# Substitutions in a minibinder against a Mucilaginibacter phage morphogenesis protein

The target was a phage morphogenesis protein from Mucilaginibacter.

Target sequence: MAENRHANEFDDLLNGYRALKLRMIQQAAAMALTHFKESFTNQGFTDETLQKWQARKGGAKNNGRAILINRGILKRGLRIKHTSIDGAIVGEDEGIPYADIHNFGGEIKITVQMRRFFWAMYYKFGGGQKNANGKAKPVNDTALFYRNLALSKKDHITIPKRQFIGDSAMLERNIKKYVTDELNKFFKVDER

Starting binder sequence: FLEYLKKLLKENRERYEEFVKKYKSSSGGEFFIAFDAEEDAEILVRLFVRFLRRVERRDKRVKQ

All structures were modelled, and the effects on binding are computed estimates that have not been tested experimentally.

## 1. Position 33

The first variant changed I to V at position 33 of the binder's strand, where isoleucine touched target A28 and A29 and formed a backbone hydrogen bond with A88. Predicted binding was about the same, and the starting design remained the parent. Valine lost both alanine contacts but kept the hydrogen bond, suggesting that the backbone mattered more here.

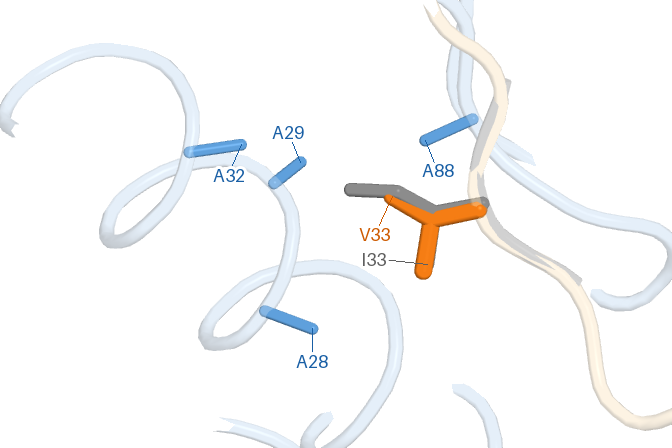
I to V at position 33 near target A28, A29 and A88, with the old side chain gray, the new one orange and target residues blue. In every panel, a dashed line is a polar contact in that particular model; a bond that most other predictions lack is treated as absent in the text.

## 2. Positions 4, 28, 50 and 51

The substitutions were Y to R at position 4, G to L at 28, R to I at 50 and F to A at 51. Y4 had contacted target F10 and D11, and G28 had grazed D100. R50 had met F187, D190 and E191, while F51 lay against H6, E9, F10 and L13.

This variant was predicted to improve binding and became the parent. R4 formed a salt bridge with target D11, I50 traded the E191 salt bridge for contact with L13, A51 retained E9 and F10, and L28 remained peripheral. Better charge pairing and nonpolar fit may both have contributed.

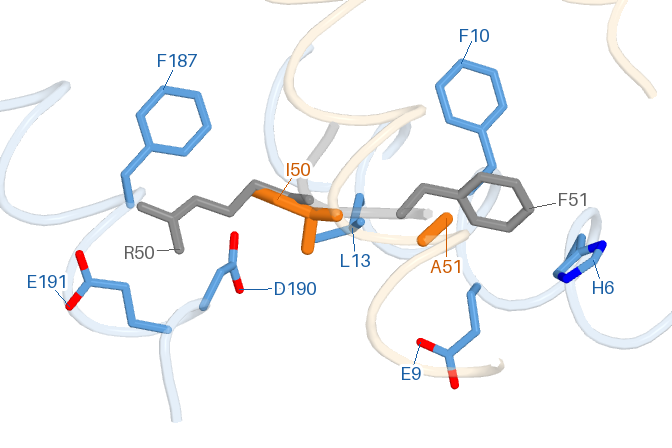
F to A at position 51 and R to I at 50, near target F10, L13 and F187.

## 3. Positions 40, 47, 48 and 55

The second helix received D to Y at position 40, L to E at 47, F to M at 48 and V to A at 55. D40 had bonded with target Y17 and K21, and L47 had occupied a patch of F10, L13, Y17, F186 and F187. F48 had touched F10, and V55 had touched R5 and H6.

The result was a far poorer predicted binder and was discarded. Y40 lost both polar bonds, and E47 kept only F187 from the patch, pairing instead with target R192. Placing a charge on this hydrophobic surface was plausibly costly.

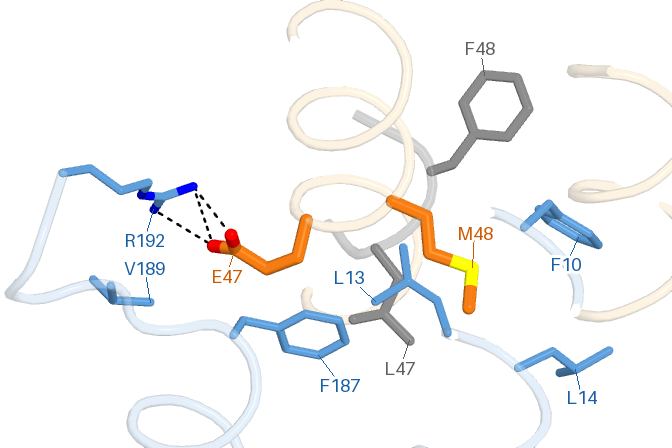
L to E at position 47 and F to M at 48 near target F10, F187 and R192, with the old binder laid onto the new pose.

## 4. Positions 31, 40 and 47

This variant combined F to Y at position 31, D to E at 40 and L to I at 47. F31 had contacted target A32, F36, I165, G166 and L171, with a backbone hydrogen bond to V90. D40 still held Y17 and K21, and L47 the hydrophobic patch.

Predicted binding improved, and all three substitutions were carried forward. Y31 and I47 kept their predecessors' partners, while the longer E40 added packing against target Y17 and K21 to its polar bonds. That may have helped, although no substitution was isolated.

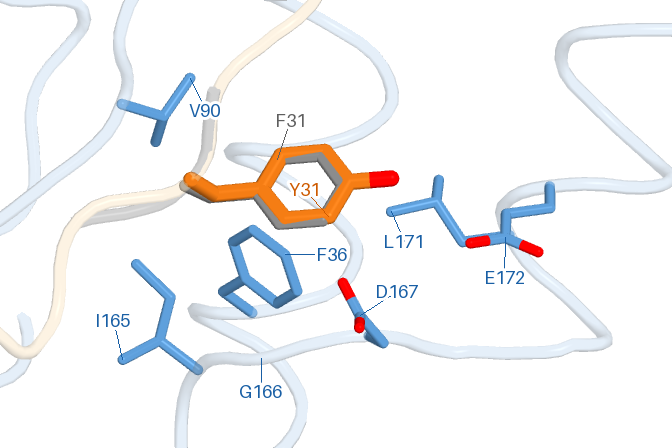
F to Y at position 31, near target F36, I165 and L171.

## 5. Position 1

The binder's N terminus, which rested on target H6, A7 and F10, was changed from F to M at position 1. The variant was a better predicted binder and replaced the parent. Methionine kept those partners and also engaged E3, through packing and a backbone hydrogen bond. Its flexible chain probably fitted the start of the target helix better than a rigid ring.

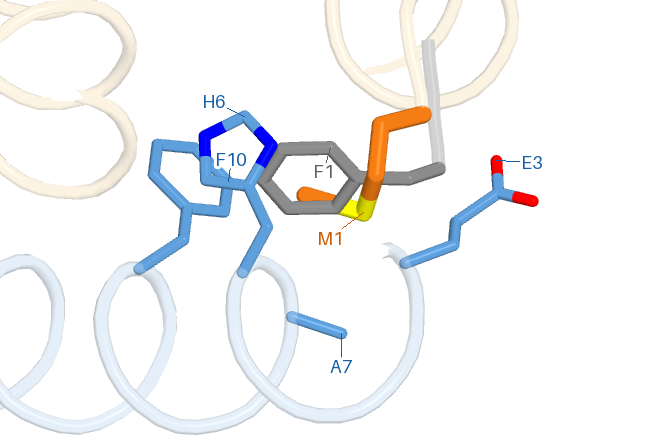
F to M at position 1, near target E3, H6, A7 and F10.

## 6. Positions 19, 32 and 47

Next came F to P at position 19, F to I at 32 and I to L at 47. F19 had covered target H82, D86 and G87, F32 had touched I89, and I47 had filled the hydrophobic patch.

The combination was predicted to impair binding severely and was rejected. P19 made no stable contact and I32 only brushed the target, whereas L47 kept its patch. The lost aromatic contacts, or distortion of the first helix by proline, were likely causes.

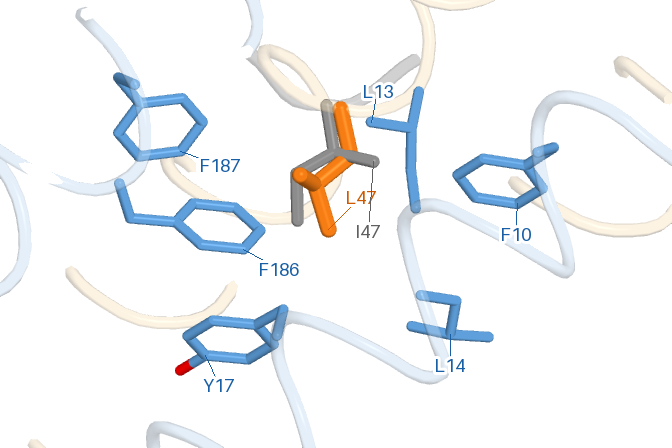
I to L at position 47, near target F10, L13, Y17 and F187.

## 7. Positions 8, 33 and 34

The substitutions were L to V at position 8, I to V at 33 and A to T at 34. L8 had touched target F10 and L14, I33 had met A28, A29 and A88, and A34 had skimmed D86 and G87.

Predicted binding hardly moved, so the parent stayed. V8 kept its partners, V33 again lost the alanines, and T34 gained a hydrogen bond to the target D86 backbone, with no evident net benefit.

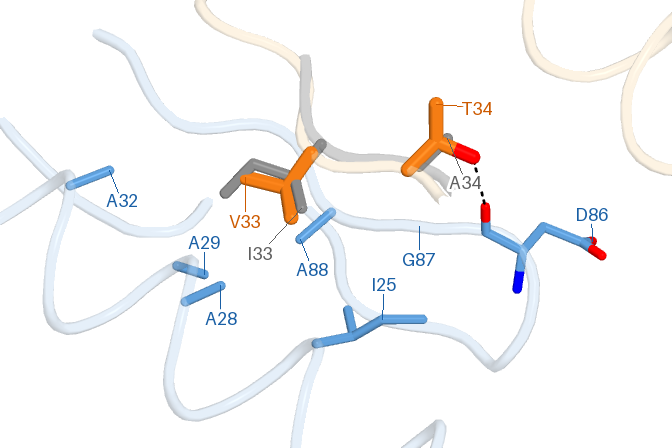
I to V at position 33 and A to T at 34, near target A28, D86 and A88.

## 8. Positions 1, 33 and 47

This variant carried M to N at position 1, I to F at 33 and I to V at 47. The old residues had contacted the start of the target helix, the A28 and A29 pair, and the hydrophobic patch, respectively.

It was an equivalent predicted binder and was not retained. N1 lost target H6 and F10, and V47 lost Y17 and F186, but F33 reached I25 and I175. Gains and losses may have cancelled.

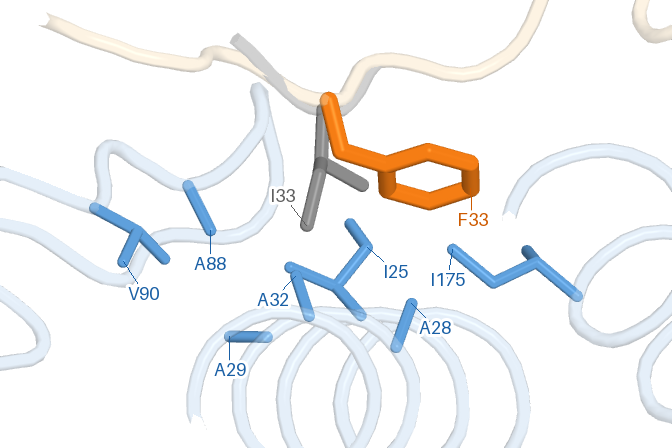
I to F at position 33, near target I25, A28 and I175.

## 9. Positions 23, 33, 40 and 59

The changes were Y to H at position 23, I to P at 33, E to D at 40 and D to S at 59. Y23 had touched target I89, I33 had paired with A88, E40 had held Y17 and K21, and D59 had formed a salt bridge with R5.

The set was predicted to impair binding and was dropped. P33, which has no amide hydrogen, lost the backbone bond to target A88, probably disrupting strand pairing. S59 also lost its salt bridge, and D40 packed less extensively.

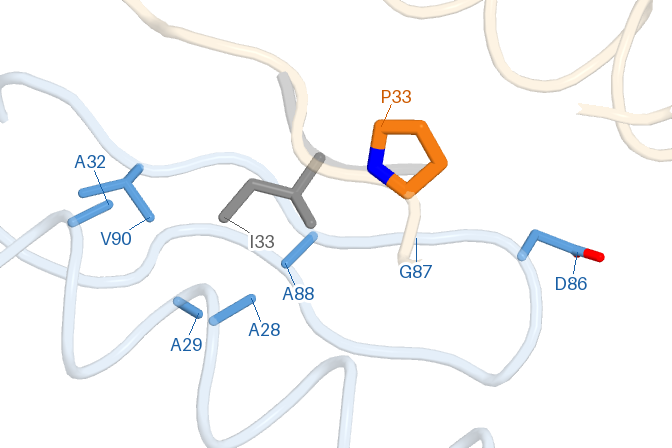
I to P at position 33, near target D86, G87 and A88.

## 10. Position 8

L to V at position 8 was tested alone, shortening a side chain that touched target F10 and L14. No clear change in binding was predicted, and the parent was kept. Valine reached both residues, so the smaller hydrophobic group apparently sufficed.

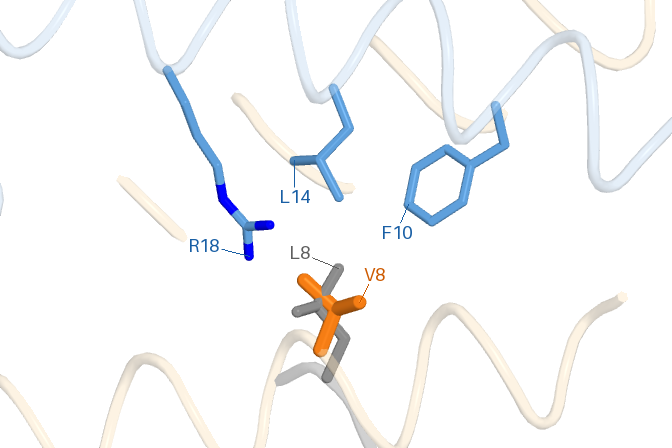
L to V at position 8, near target F10 and L14.

## 11. Positions 1, 19, 29 and 54

This variant combined M to R at position 1, F to T at 19, G to W at 29 and R to M at 54. M1 had contacted target E3, H6, A7 and F10, and F19 had covered H82, D86 and G87. G29 had made only glancing contacts, while R54 formed salt bridges with E9 and D190.

It was a poorer predicted binder and was set aside. W29 gained a broad surface including target F104, F164 and I165. However, R1 kept only E3, T19 kept only D86, and M54 lost both salt bridges, which together seemed to outweigh the gain.

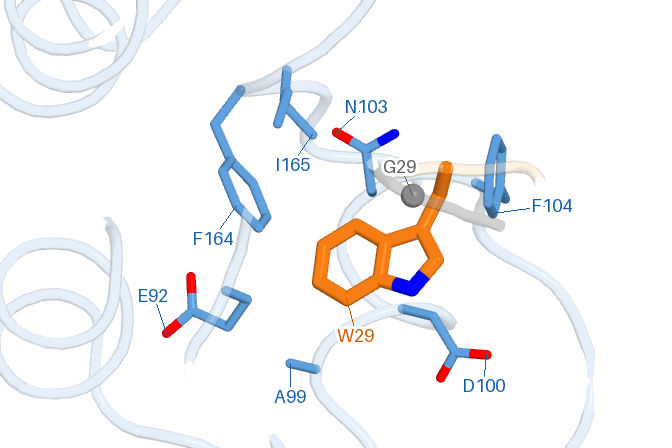
G to W at position 29, near target F104, F164 and I165.

## 12. Positions 31, 40 and 55

The substitutions were Y to F at position 31, E to A at 40 and V to H at 55. Y31 had occupied the site around target F36, E40 had bonded with Y17 and K21, and V55 had touched R5, H6 and E9.

Predicted binding declined, leaving the parent in place. F31 preserved its contacts and H55 lost E9, but A40 no longer engaged the target. The missing carboxylate was the most plausible cause.

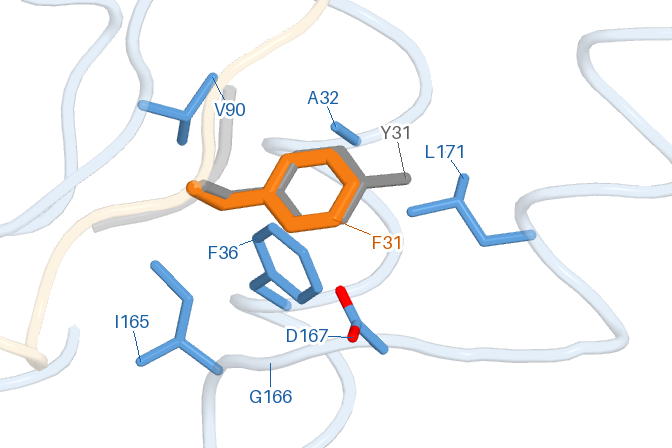
Y to F at position 31, near target F36, I165 and L171.

## 13. Positions 4, 46 and 51

This variant introduced R to Y at position 4, R to V at 46 and A to M at 51. R4 had formed a salt bridge with target D11, R46 had lain against F187, and A51 against E9 and F10.

It was predicted to impair binding and was not adopted. V46 still touched target F187, M51 added H6, and Y4 replaced the salt bridge with a hydrogen bond. Weaker charge pairing or crowding at 51 was possible, but the contacts gave no clear explanation.

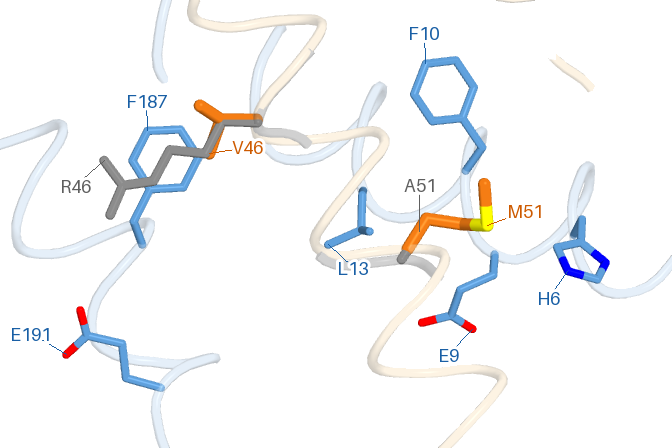
A to M at position 51 and R to V at 46, near target H6, F10 and F187.

## 14. Position 52

L to M at position 52 altered a residue that touched target H6 and hydrogen-bonded to it through the backbone. The variant matched the parent as a predicted binder and did not replace it. Methionine kept the packing without the bond, suggesting that the bond contributed little.

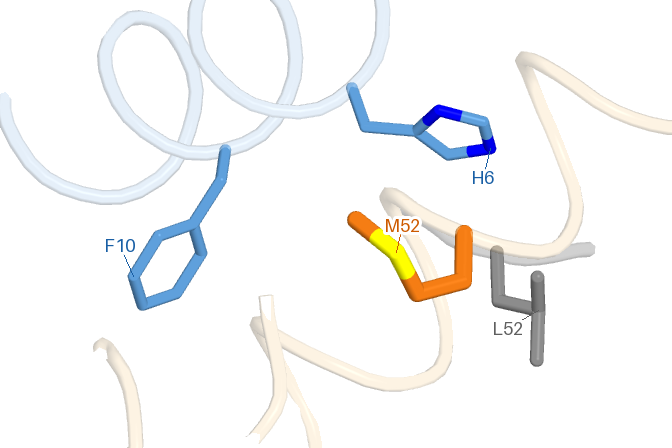
L to M at position 52, near target H6 and F10.

## 15. Positions 30, 35, 46 and 51

The changes were E to K at position 30, F to H at 35, R to K at 46 and A to G at 51. E30 had formed a salt bridge with target K81, and F35 had contacted K21, M24, I25 and V179. R46 had touched F187, and A51 had touched E9 and F10.

Predicted binding fell sharply, and the variant was discarded. It could not be placed reliably on the target, so its contacts were unknown. Charge reversal beside K81, a more polar ring at 35 and a helix-weakening glycine were all possible causes.

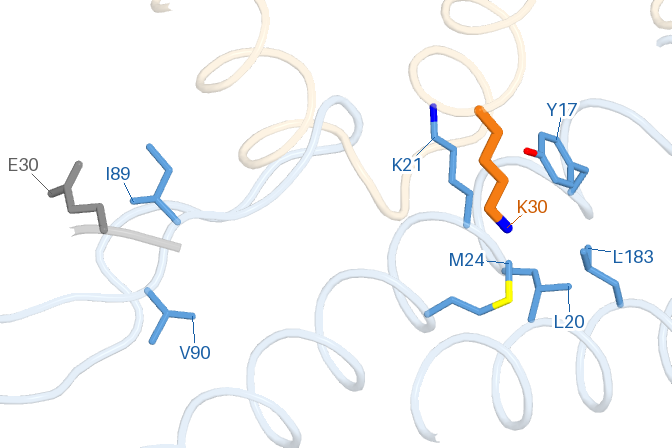
E to K at position 30, with the variant laid onto the parent's pose and target residues including K21, M24 and I89 drawn.

## 16. Position 33

I to V at position 33, beside target A28 and A29, was tested alone in the current parent. Binding was again predicted to be essentially unchanged, and isoleucine stayed. Valine shed the alanine contacts but preserved the backbone bond to A88, as in the first variant.

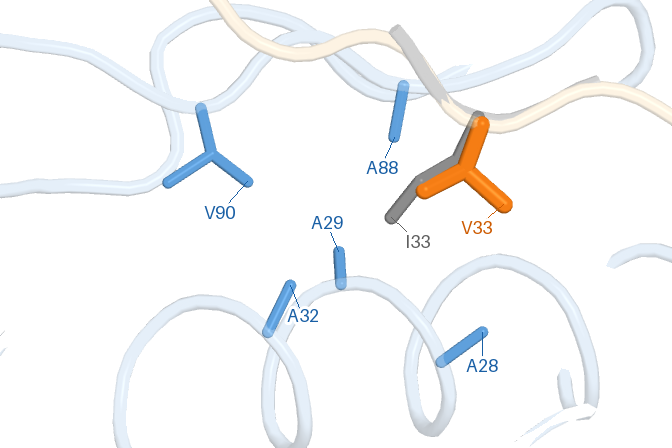
I to V at position 33, near target A28, A29 and A88.

## 17. Positions 19, 29, 44 and 47

This variant combined F to S at position 19, G to E at 29, L to M at 44 and I to V at 47. F19 had covered target H82, D86 and G87, G29 had grazed G91, F104 and I165, and both L44 and I47 had touched Y17.

The outcome was a poorer predicted binder, which was not kept. S19 scarcely reached target D86, E29 approached the like-charged D100, and M44 and V47 both lost Y17. Reduced packing and repulsion probably acted together.

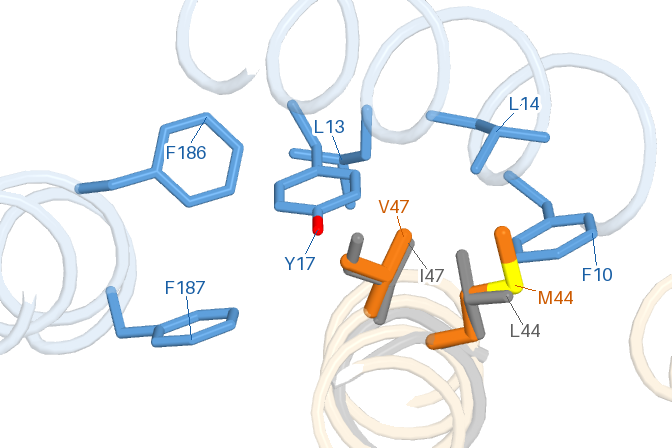
I to V at position 47 and L to M at 44, near target F10, L13 and Y17.

## 18. Positions 19, 46 and 54

The substitutions were F to P at position 19, R to T at 46 and R to K at 54. F19 had lain over target H82, D86 and G87, R46 had touched F187, and R54 had bridged E9 and D190.

They were predicted to impair binding greatly and were rejected. T46 retained target F187, but P19 lost all stable contact and K54 formed neither salt bridge. Both proline variants at 19 fared very poorly, implicating that substitution without isolating it.

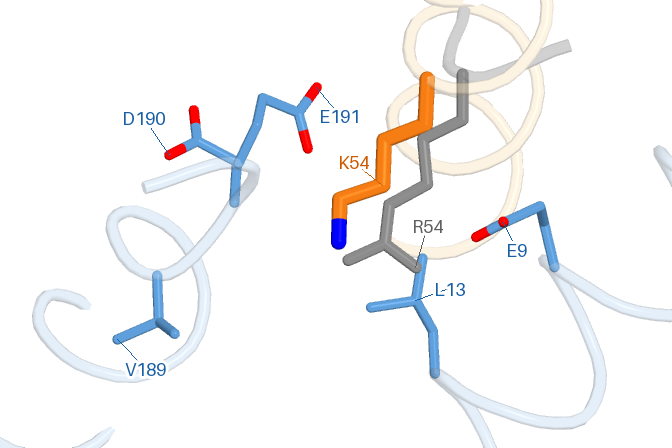
R to K at position 54, near target E9 and D190.

## The final design

The best design was variant 5, which incorporated the substitutions of variants 2 and 4. It was a far better predicted binder than the starting design, with a confidently modelled interface.

Final binder sequence: MLERLKKLLKENRERYEEFVKKYKSSSLGEYFIAFDAEEEAEILVRIFVIALRRVERRDKRVKQ

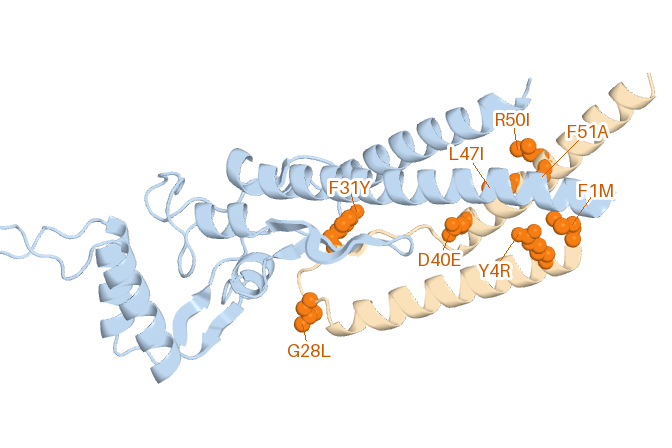
The final complex, with the target pale blue, the binder pale orange and side chains that differ from the start shown as orange spheres.

## What the target favored

The predictions favored a binder strand paired with target V90 and A88 through positions 31 and 33, with an aromatic residue at 31 and a non-proline hydrophobic residue at 33. They also favored nonpolar residues at 47 and 50 against target L13 and F187, alanine at 51, and phenylalanine at 19 and 35. Methionine at position 1 gave the only improvement traceable to one substitution, while positions 8 and 52 tolerated conservative changes.

The favored charges on the binder were R4 against target D11, E30 against K81, E40 against Y17 and K21, and R54 between E9 and D190. Although the evidence came from combined substitutions, the predictions argued against proline at 19 or 33, small polar residues at 19, a charge at 47, and removal of these salt bridges.